# Mutating a Nanobody Against a Caudoviricetes Peptidase

The target was a peptidase from Caudoviricetes.

Target sequence: MRKLEIESLEELEAIFREKTVDMTDNIREGIEEAMKNKKKTAILFEIFMDGMDTSFEISLASKEWITALENCLKHYGEWEMSDEAIDTYLLIKELKSKKL

Starting nanobody, numbered sequentially along the chain: QVQLQESGGGLVQAGGSLRLSCAASGSFDSNDMVGWYRQAPGKQRELVAHSLDGGITLYADSVKGRFTISRDNAKNTVYLQMNSLKPEDTAVYYCNARPSFRGPDPEDYWGQGTQVTVSS

In silico complex, binder last:
């Protein structure tokens, strides 16, 4: 689980908007780990925010996983990262097959 | 302008559940960050949970696994489902909205608060 130190919620929002390879990998891997462990929530990051006494957990509920993975697949395709795109597609296929 | 109104607070026994609602007058953009803060007597207001863009959620360590934030954009409403409540959760709970793309001033909007009291 990746740890992030930030100054504010605005900084956190900007980090997620940038859609970096590292962020995309962490989302995909977090969902994959949750699927393997039969969890209902993917834990993505632990956040430490300036001026606060506690940490925060960034997570993604299972109802959001297909949409999040489809976004990952789009980004991997744009970056021509074929191996990661295939891995992401297979995760999506597995999630959709559970409804059949 | 966005005005926020919380509801659903009350008295509940430890181990119980409560669902808070925050209704907005006006419209939430799907990109607006909305969430919940709380303030216990004699303490500073603290962040409890926040909904972020893309369905991503943030939870304080003290409530993770017990609280769930959700939003219904069609109803302009944000919810906080609180399970396995503890006396330490006793506080006034405030709804907060951060309009990511609105106005010249990046000021937060706050509700008036709803009291949650958890008895042992």
């Amino acid at each position: 689980m990746r740890k992030l130190e930030i100054e504010s919620l605005e900084e956190l929002e900007a980090i997620f908007r940038e859609k970096t390879v590292d962020m995309t990998d962490n989302i995909r891997e977090g969902i994959e780990e949750a699927m393997k462990n039969k969890k209902k929530t993917a834990i993505l990051f632990e956040i430490f925010m300036d001026g606060m006494d506690t940490s925060f957990e960034i997570s993604l509920a299972s109802k959001e996983w297909i949409t999040a993975l489809e976004n990952c697949l789009k980004h991997y395709g744009e970056w021509e990262m074929s191996d990661e795109a295939i891995d992401t597609y297979l995760l999506i296929k597995e999630l959709k097959s559970k409804k059949l | 302008q966005v005005q926020l109104q919380e509801s659903g607070g009350g008295l509940v026994q430890a181990g119980g559940s409560l669902r808070l609602s925050c209704a907005a007058s006006g419209s939430f953009d799907s990109n607006d960050m909305v969430g919940w803060y709380r303030q216990a007597p004699g303490k500073q207001r603290e962040l409890v949970a926040h909904s972020l863009d893309g369905g991503i959620t943030l939870y304080a360590d003290s409530v993770k696994g017990r609280f769930t934030i959700s939003r219904d954009n069609a109803k302009n409403t944000v919810y906080l489902q609180m399970n396995s409540l503890k006396p330490e959760d006793t506080a006034v709970y405030y709804c907060n909205a951060r309009p990511s793309f609105r106005g010249p001033d990046p000021e937060d909007y706050w509700g008036q608060g709803t009291q949650v009291t958890v008895s042992s």

All structures and outcomes were computed predictions, and none was confirmed by experiment.

## 1. V34M/L58M/D108N

Carrying V34M/L58M/D108N, the binder was predicted to bind about as before. In its CDR2 loop, L58 had rested against target F56 and I58, and the longer methionine kept these hydrophobic partners while reaching target L9. Binder positions 34 and 108 made no lasting contact in either form. Binder S100 gained a hydrogen bond to target R17, but the additions brought no net benefit, and the starting design remained the parent sequence.

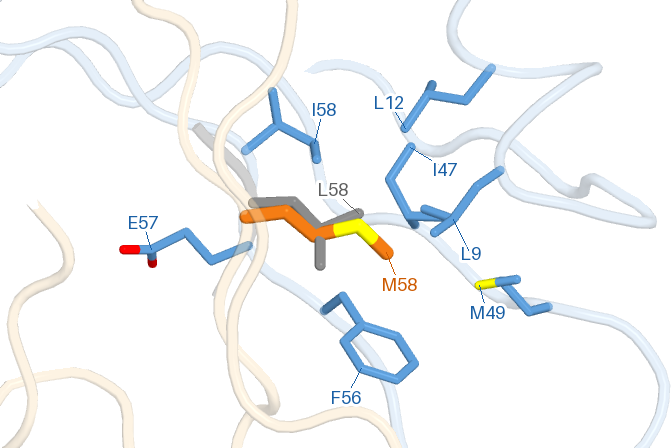
Binder L58M is shown with the old side chain gray, the new one orange, and target residues, including L9, F56 and I58, blue. Only one of the repeated predictions is pictured each time, with dashes for its possible hydrogen bonds; a bond that most other predictions lack is treated as absent in the text.

## 2. I56V/L58T/S100G

After I56V/L58T/S100G, the binder was expected to hold the target far more loosely than the parent sequence did. Binder I56 had met target F16, L58 had covered target F56 and I58, and S100 had hydrogen-bonded to target E13. The variant could not be placed reliably, so its contacts were unknown. Shortening all three side chains plausibly removed too much interacting surface.

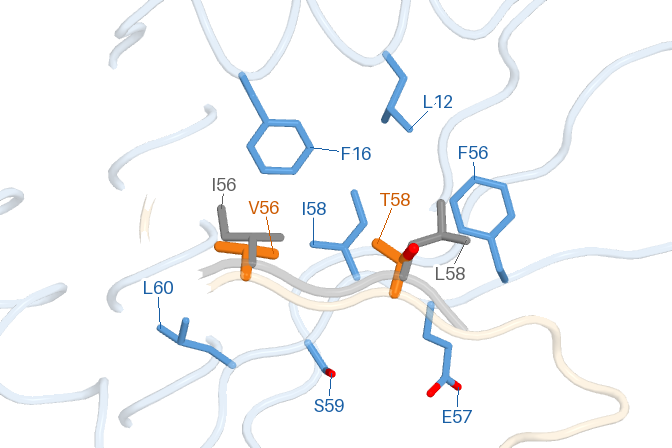
Binder L58T and I56V are shown with target F16, F56 and I58.

## 3. L58R

The L58R variant seemed, by prediction, to bind far less strongly than the parent sequence. No dependable bound arrangement emerged, but this single mutation showed that binder position 58 mattered. Leucine had lain against the nonpolar target residues F56 and I58, where arginine would probably have had to bury a charge without compensation.

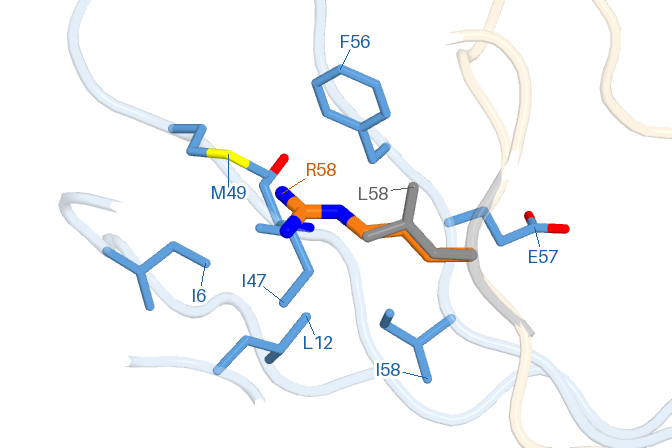
Binder L58R is laid onto the earlier design's pose, with target I47, F56 and I58.

## 4. T57L/R98I/F101Q

Evaluating T57L/R98I/F101Q suggested poorer predicted binding. Binder L57 kept the main-chain hydrogen bond to target S59 but lacked threonine's additional bonds to it. In CDR3, R98I exchanged a salt bridge with target E10 for nonpolar contact with target L9, and F101Q gave up contact with target R17. Binder R102 also came near that same positively charged residue. Lost contacts or repulsion could have contributed, but their effects were not separable.

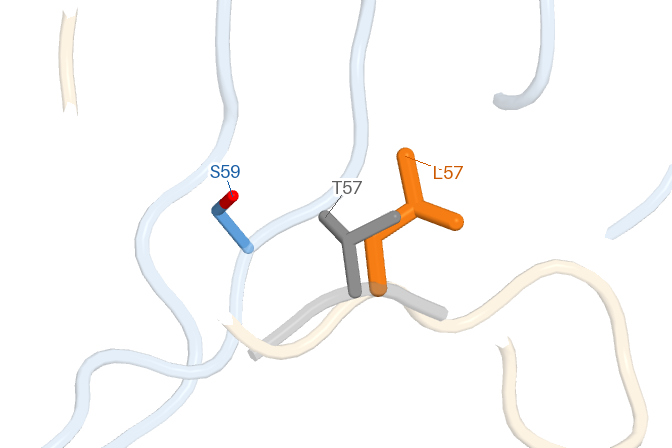
Binder T57L is shown with target S59.

## 5. D53M/T57L

In the prediction, D53M/T57L appeared to boost binding. Binder D53 had lacked a stable partner, whereas M53 lay against the target helix at F16 and R17. Methionine can suit both an aromatic ring and the hydrocarbon stem of arginine, which offered a likely, though not isolated, explanation. Binder L57 again kept only the backbone bond to target S59, so the threonine hydroxyl seemed dispensable. Both mutations entered the parent sequence.

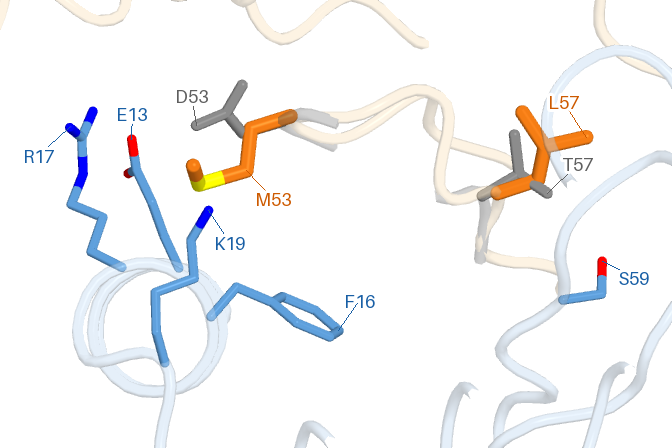
Binder T57L and D53M are shown with target F16, R17 and S59.

## 6. L58M/S100R/D108N

Applied to the parent sequence, L58M/S100R/D108N favored predicted binding, and all three mutations were carried forward. Binder M58 again added target L9 to its contacts with target F56 and I58. Binder S100 had only grazed target E13 and R17, R100 had no persistent partner, and position 108 stayed unengaged. L58M and D108N had also been part of the neutral first variant, so S100R or the different background may have mattered. The contacts did not explain the difference.

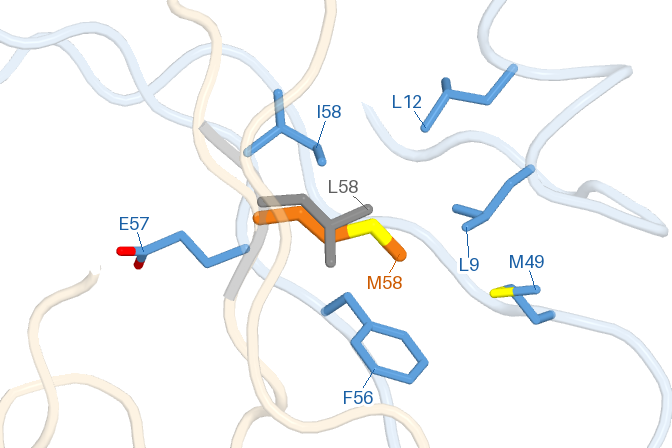
Binder L58M is shown with target L9, F56 and I58.

## 7. L52F/L57F

With L52F/L57F, the binder was predicted to engage the target less readily. Binder L52 had touched target L12, and F52 reached target F16 as well. Binder F57 preserved the backbone bond to target S59. No lost contact accounted for the decline, although one of the rigid rings may have fitted poorly.

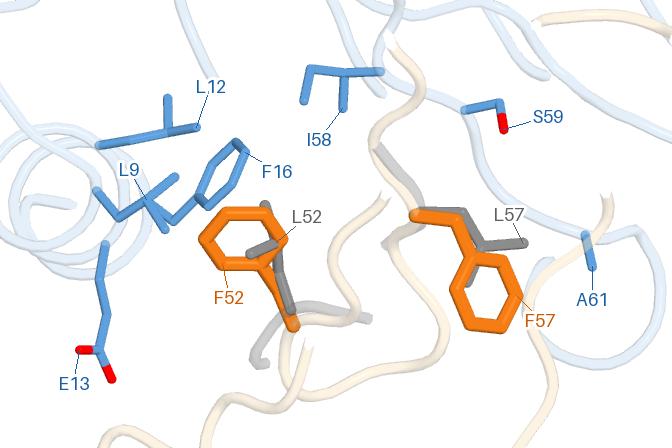
Binder L52F and L57F are shown with target L12, F16 and S59.

## 8. L52S/I56F/R98N

After L52S/I56F/R98N, the modelled hold on the target was looser than that of the parent sequence. Binder F56 extended beyond target F16 to I27, L44, I58 and L60, and binder M58 gained target I47. However, L52S lost target L12, while R98N lost both target L9 and the salt bridge to target E10. Either these losses outweighed the broader hydrophobic contact, or the phenylalanine was itself too bulky.

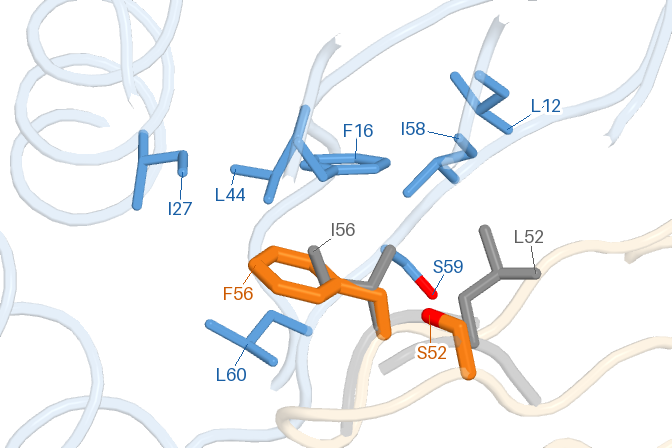
Binder I56F and L52S are shown with target L12, F16, I27, L44, I58 and L60.

## 9. Y59W

The Y59W variant was predicted to bind less strongly than the parent sequence. Both tyrosine and tryptophan at this CDR2 position made a main-chain hydrogen bond with target E57, so the contacts left the result unexplained. A side chain could evidently matter even where the visible interaction ran through the backbone.

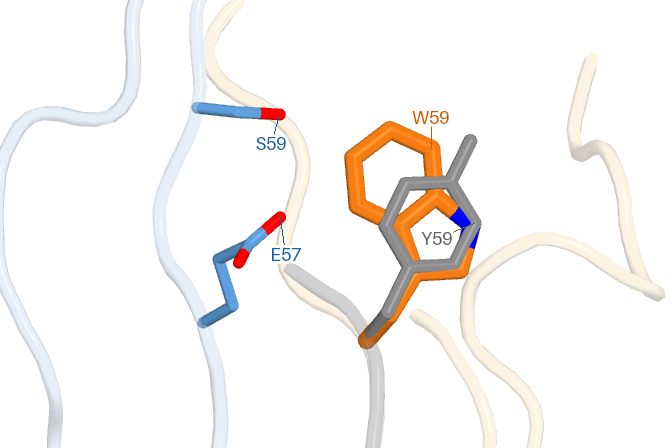
Binder Y59W is shown with target E57 and S59.

## 10. M58A

The computed result for M58A pointed to poorer binding. Binder M58 had spanned target L9, F56 and I58, whereas alanine only brushed target E57 and I58. Elsewhere, binder D61 gained a hydrogen bond to target S55 but approached the similarly charged target E46. Together with the threonine and arginine variants, this suggested that binder position 58 needed both size and nonpolar character.

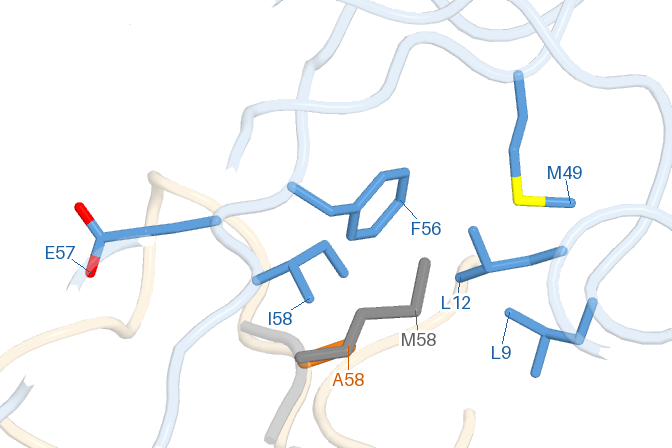
Binder M58A is shown with target L9, F56, E57 and I58.

## 11. M33L/R98E

According to the calculation, M33L/R98E appeared to compromise binding. In CDR1, M33 had contacted target L9 and E13, and leucine retained only E13. R98E removed the salt bridge with target E10 and left only a glancing contact with target L9. Both mutations thus withdrew from the same leucine, and a negative charge probably suited this acidic stretch of helix poorly.

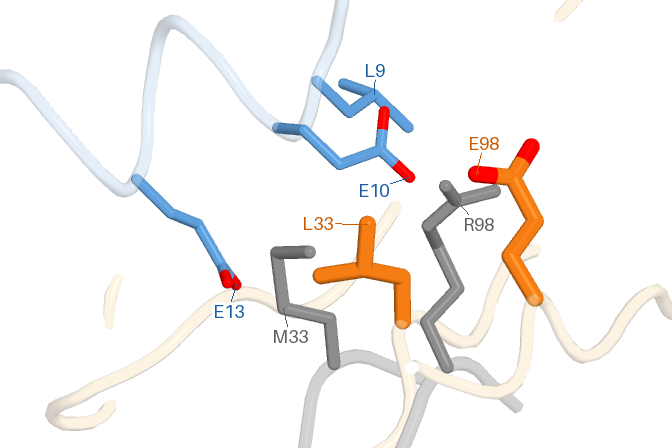
Binder M33L and R98E are shown with target L9, E10 and E13.

## 12. G55H/L57Y/R98A

Introduced into the parent sequence, G55H/L57Y/R98A strongly disfavored predicted binding. Binder G55 had skimmed target S59, L60 and E64, L57 had bonded to the backbone of target S59, and R98 had engaged target L9 and E10. The variant's placement was too uncertain to assign new contacts. Crowding in CDR2, loss of glycine's backbone freedom and truncation of the arginine were all possible causes.

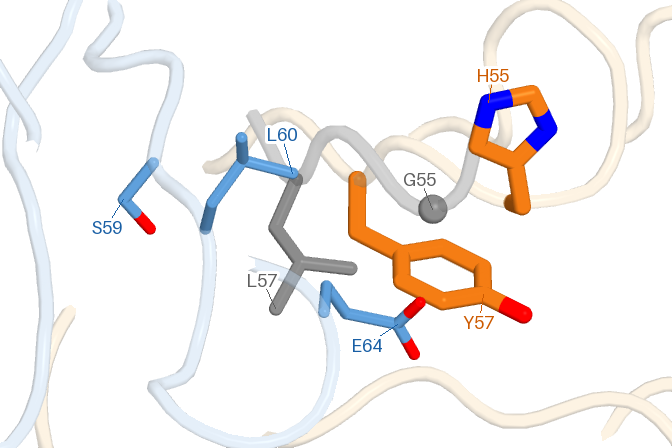
Binder L57Y and G55H are shown with target S59, L60 and E64.

## 13. I56M

Bearing I56M, the binder was predicted to bind more readily, and the mutation joined the parent sequence. Isoleucine had contacted only target F16, while methionine also reached target strand residues L44 and I58. Its flexible, unbranched chain probably fitted better between helix and strands. Neighbors adjusted too: binder L52 moved from target L12 to I58, binder M58 gained target I47, and binder D61 neared the like charge of target E46.

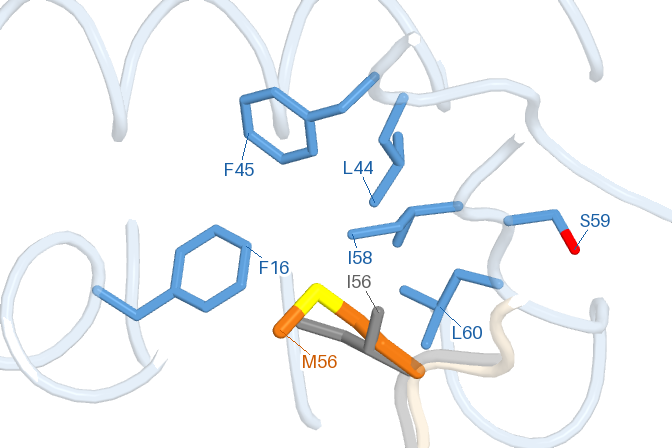
Binder I56M is shown with target F16, L44 and I58.

## 14. L52W/R100K

After L52W/R100K, the expected grip was far looser than that of the parent sequence. Binder position 52 left target I58 for target L9, L12, E13 and F16. R100K replaced a faint contact with target E13 by a backbone hydrogen bond to target R17. Although binder M56 gained target I27, binder M33 and H50 lost target L9, and binder M58 lost target I47. The large indole may have won its contacts by displacing its neighbors.

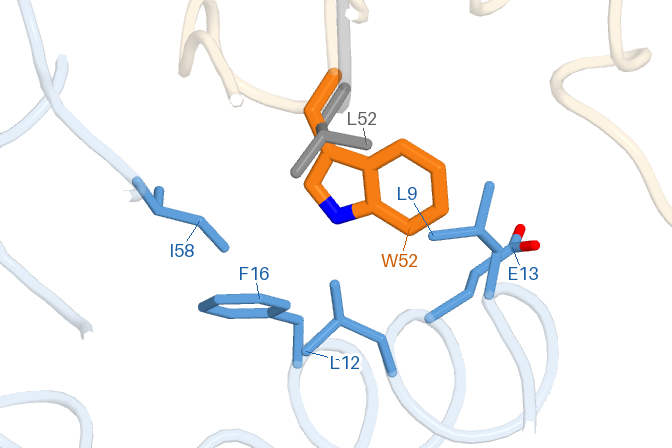
Binder L52W is shown with target L9, L12, E13, F16 and I58.

## 15. V34M/R98I/P106L

Assessing V34M/R98I/P106L suggested better predicted binding, and the variant became the parent sequence. Binder I98 kept target L9 but surrendered the salt bridge to target E10. Binder P106 had scarcely reached that glutamate, whereas L106 lay along target E10 and E13, and binder N108 gained a hydrogen bond to target E10. Binder position 34 remained out of contact. R98I had also appeared in the weaker fourth variant, so its value probably depended on context, with the new CDR3 contacts perhaps replacing the salt bridge here.

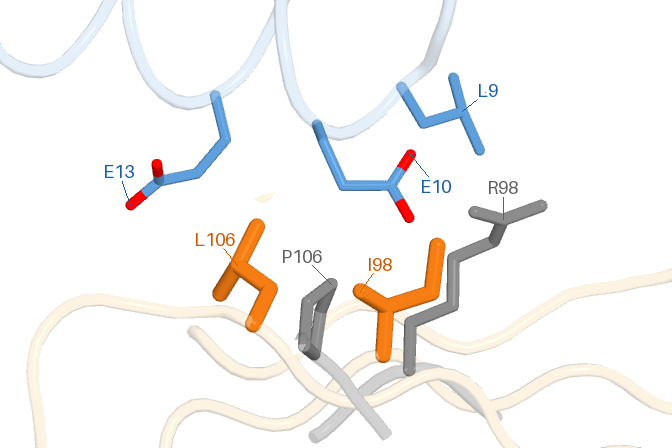
Binder R98I and P106L are shown with target L9, E10 and E13.

## 16. G54P/G55N/Y59E

As modelled, G54P/G55N/Y59E appeared to weaken binding. Both binder glycines had lightly touched target L60 and E64. P54 lost that contact, N55 settled against target E64, and E59 kept the backbone bond to target E57. Binder L47, M56 and S62 gained contacts with target M52, I27 and T54, respectively, but binder M33 lost target L9 and binder M53 lost target E13 and F16. Replacing the glycines may have reshaped CDR2 and drawn the binder off the helix.

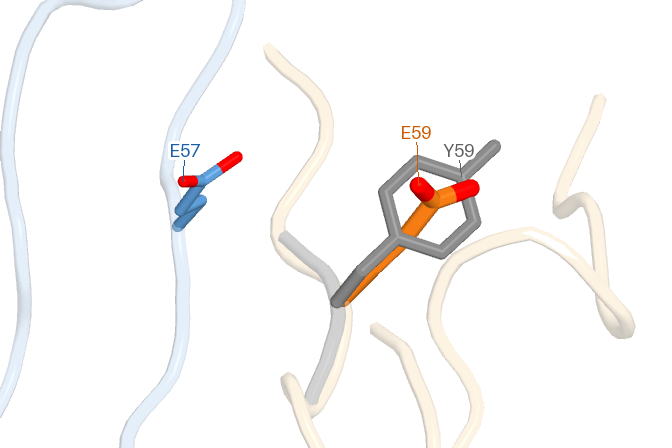
Binder Y59E is shown with target E57.

## 17. G55H/M56T/L57S

Applied to the parent sequence, G55H/M56T/L57S sharply reduced predicted binding. Binder H55 leaned on target E64, which glycine had only skimmed, and S57 retained the backbone bond to target S59. M56T kept target I58 but lost target F16 and L44. That hydrophobic loss was a plausible cause, although G55H had now appeared in two severely weakened variants.

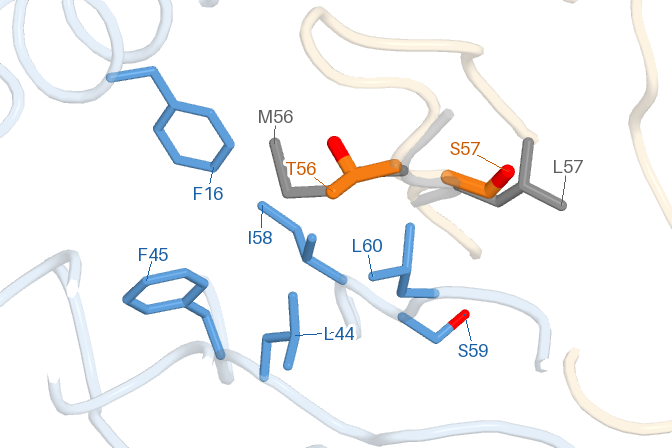
Binder M56T and L57S are shown with target F16, L44, I58 and S59.

## The final design and the target's preferences

The best design was variant 15, which carried V34M/D53M/I56M/T57L/L58M/R98I/S100R/P106L/D108N. It was predicted to bind far better than the starting nanobody, and its interface was modelled with confidence.

Final sequence: QVQLQESGGGLVQAGGSLRLSCAASGSFDSNDMMGWYRQAPGKQRELVAHSLMGGMLMYADSVKGRFTISRDNAKNTVYLQMNSLKPEDTAVYYCNAIPRFRGPDLENYWGQGTQVTVSS

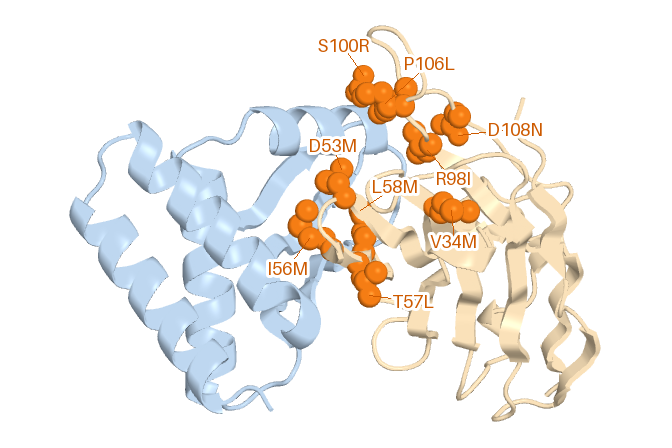
The final complex is shown with the target pale blue, the binder pale orange, and side chains that differ from the start as orange spheres.

The predictions favored a CDR2 that covered the hydrophobic surface between the target's helix and strands with flexible, nonpolar side chains. The clearest evidence supported methionine at binder position 56, against target F16, L44 and I58, and methionine or leucine at 58, against target F56 and I58. Binder M53, against target E13 and F16, was favored as part of a pair of mutations.

Binder positions 57, 59 and 61 made backbone bonds with target S59, E57 and S55, supported by a salt bridge from binder K64 to target E57. Leucine was accepted at 57, and tyrosine remained preferred at 59. Along the helix, the favored design covered target L9 with binder M33, H50 and I98, and met target E10 and E13 with binder R100, L106 and N108.

The predictions argued against arginine or a very small side chain at binder position 58, and against tryptophan at 59. With less certainty, because the mutations came in groups, they also disfavored aromatic residues at 52 and 57, shortened side chains at 52 and 56, an acid at 98, and replacement of G54 or G55. Added contacts alone did not ensure better predicted binding, especially when existing contacts with the target helix were lost.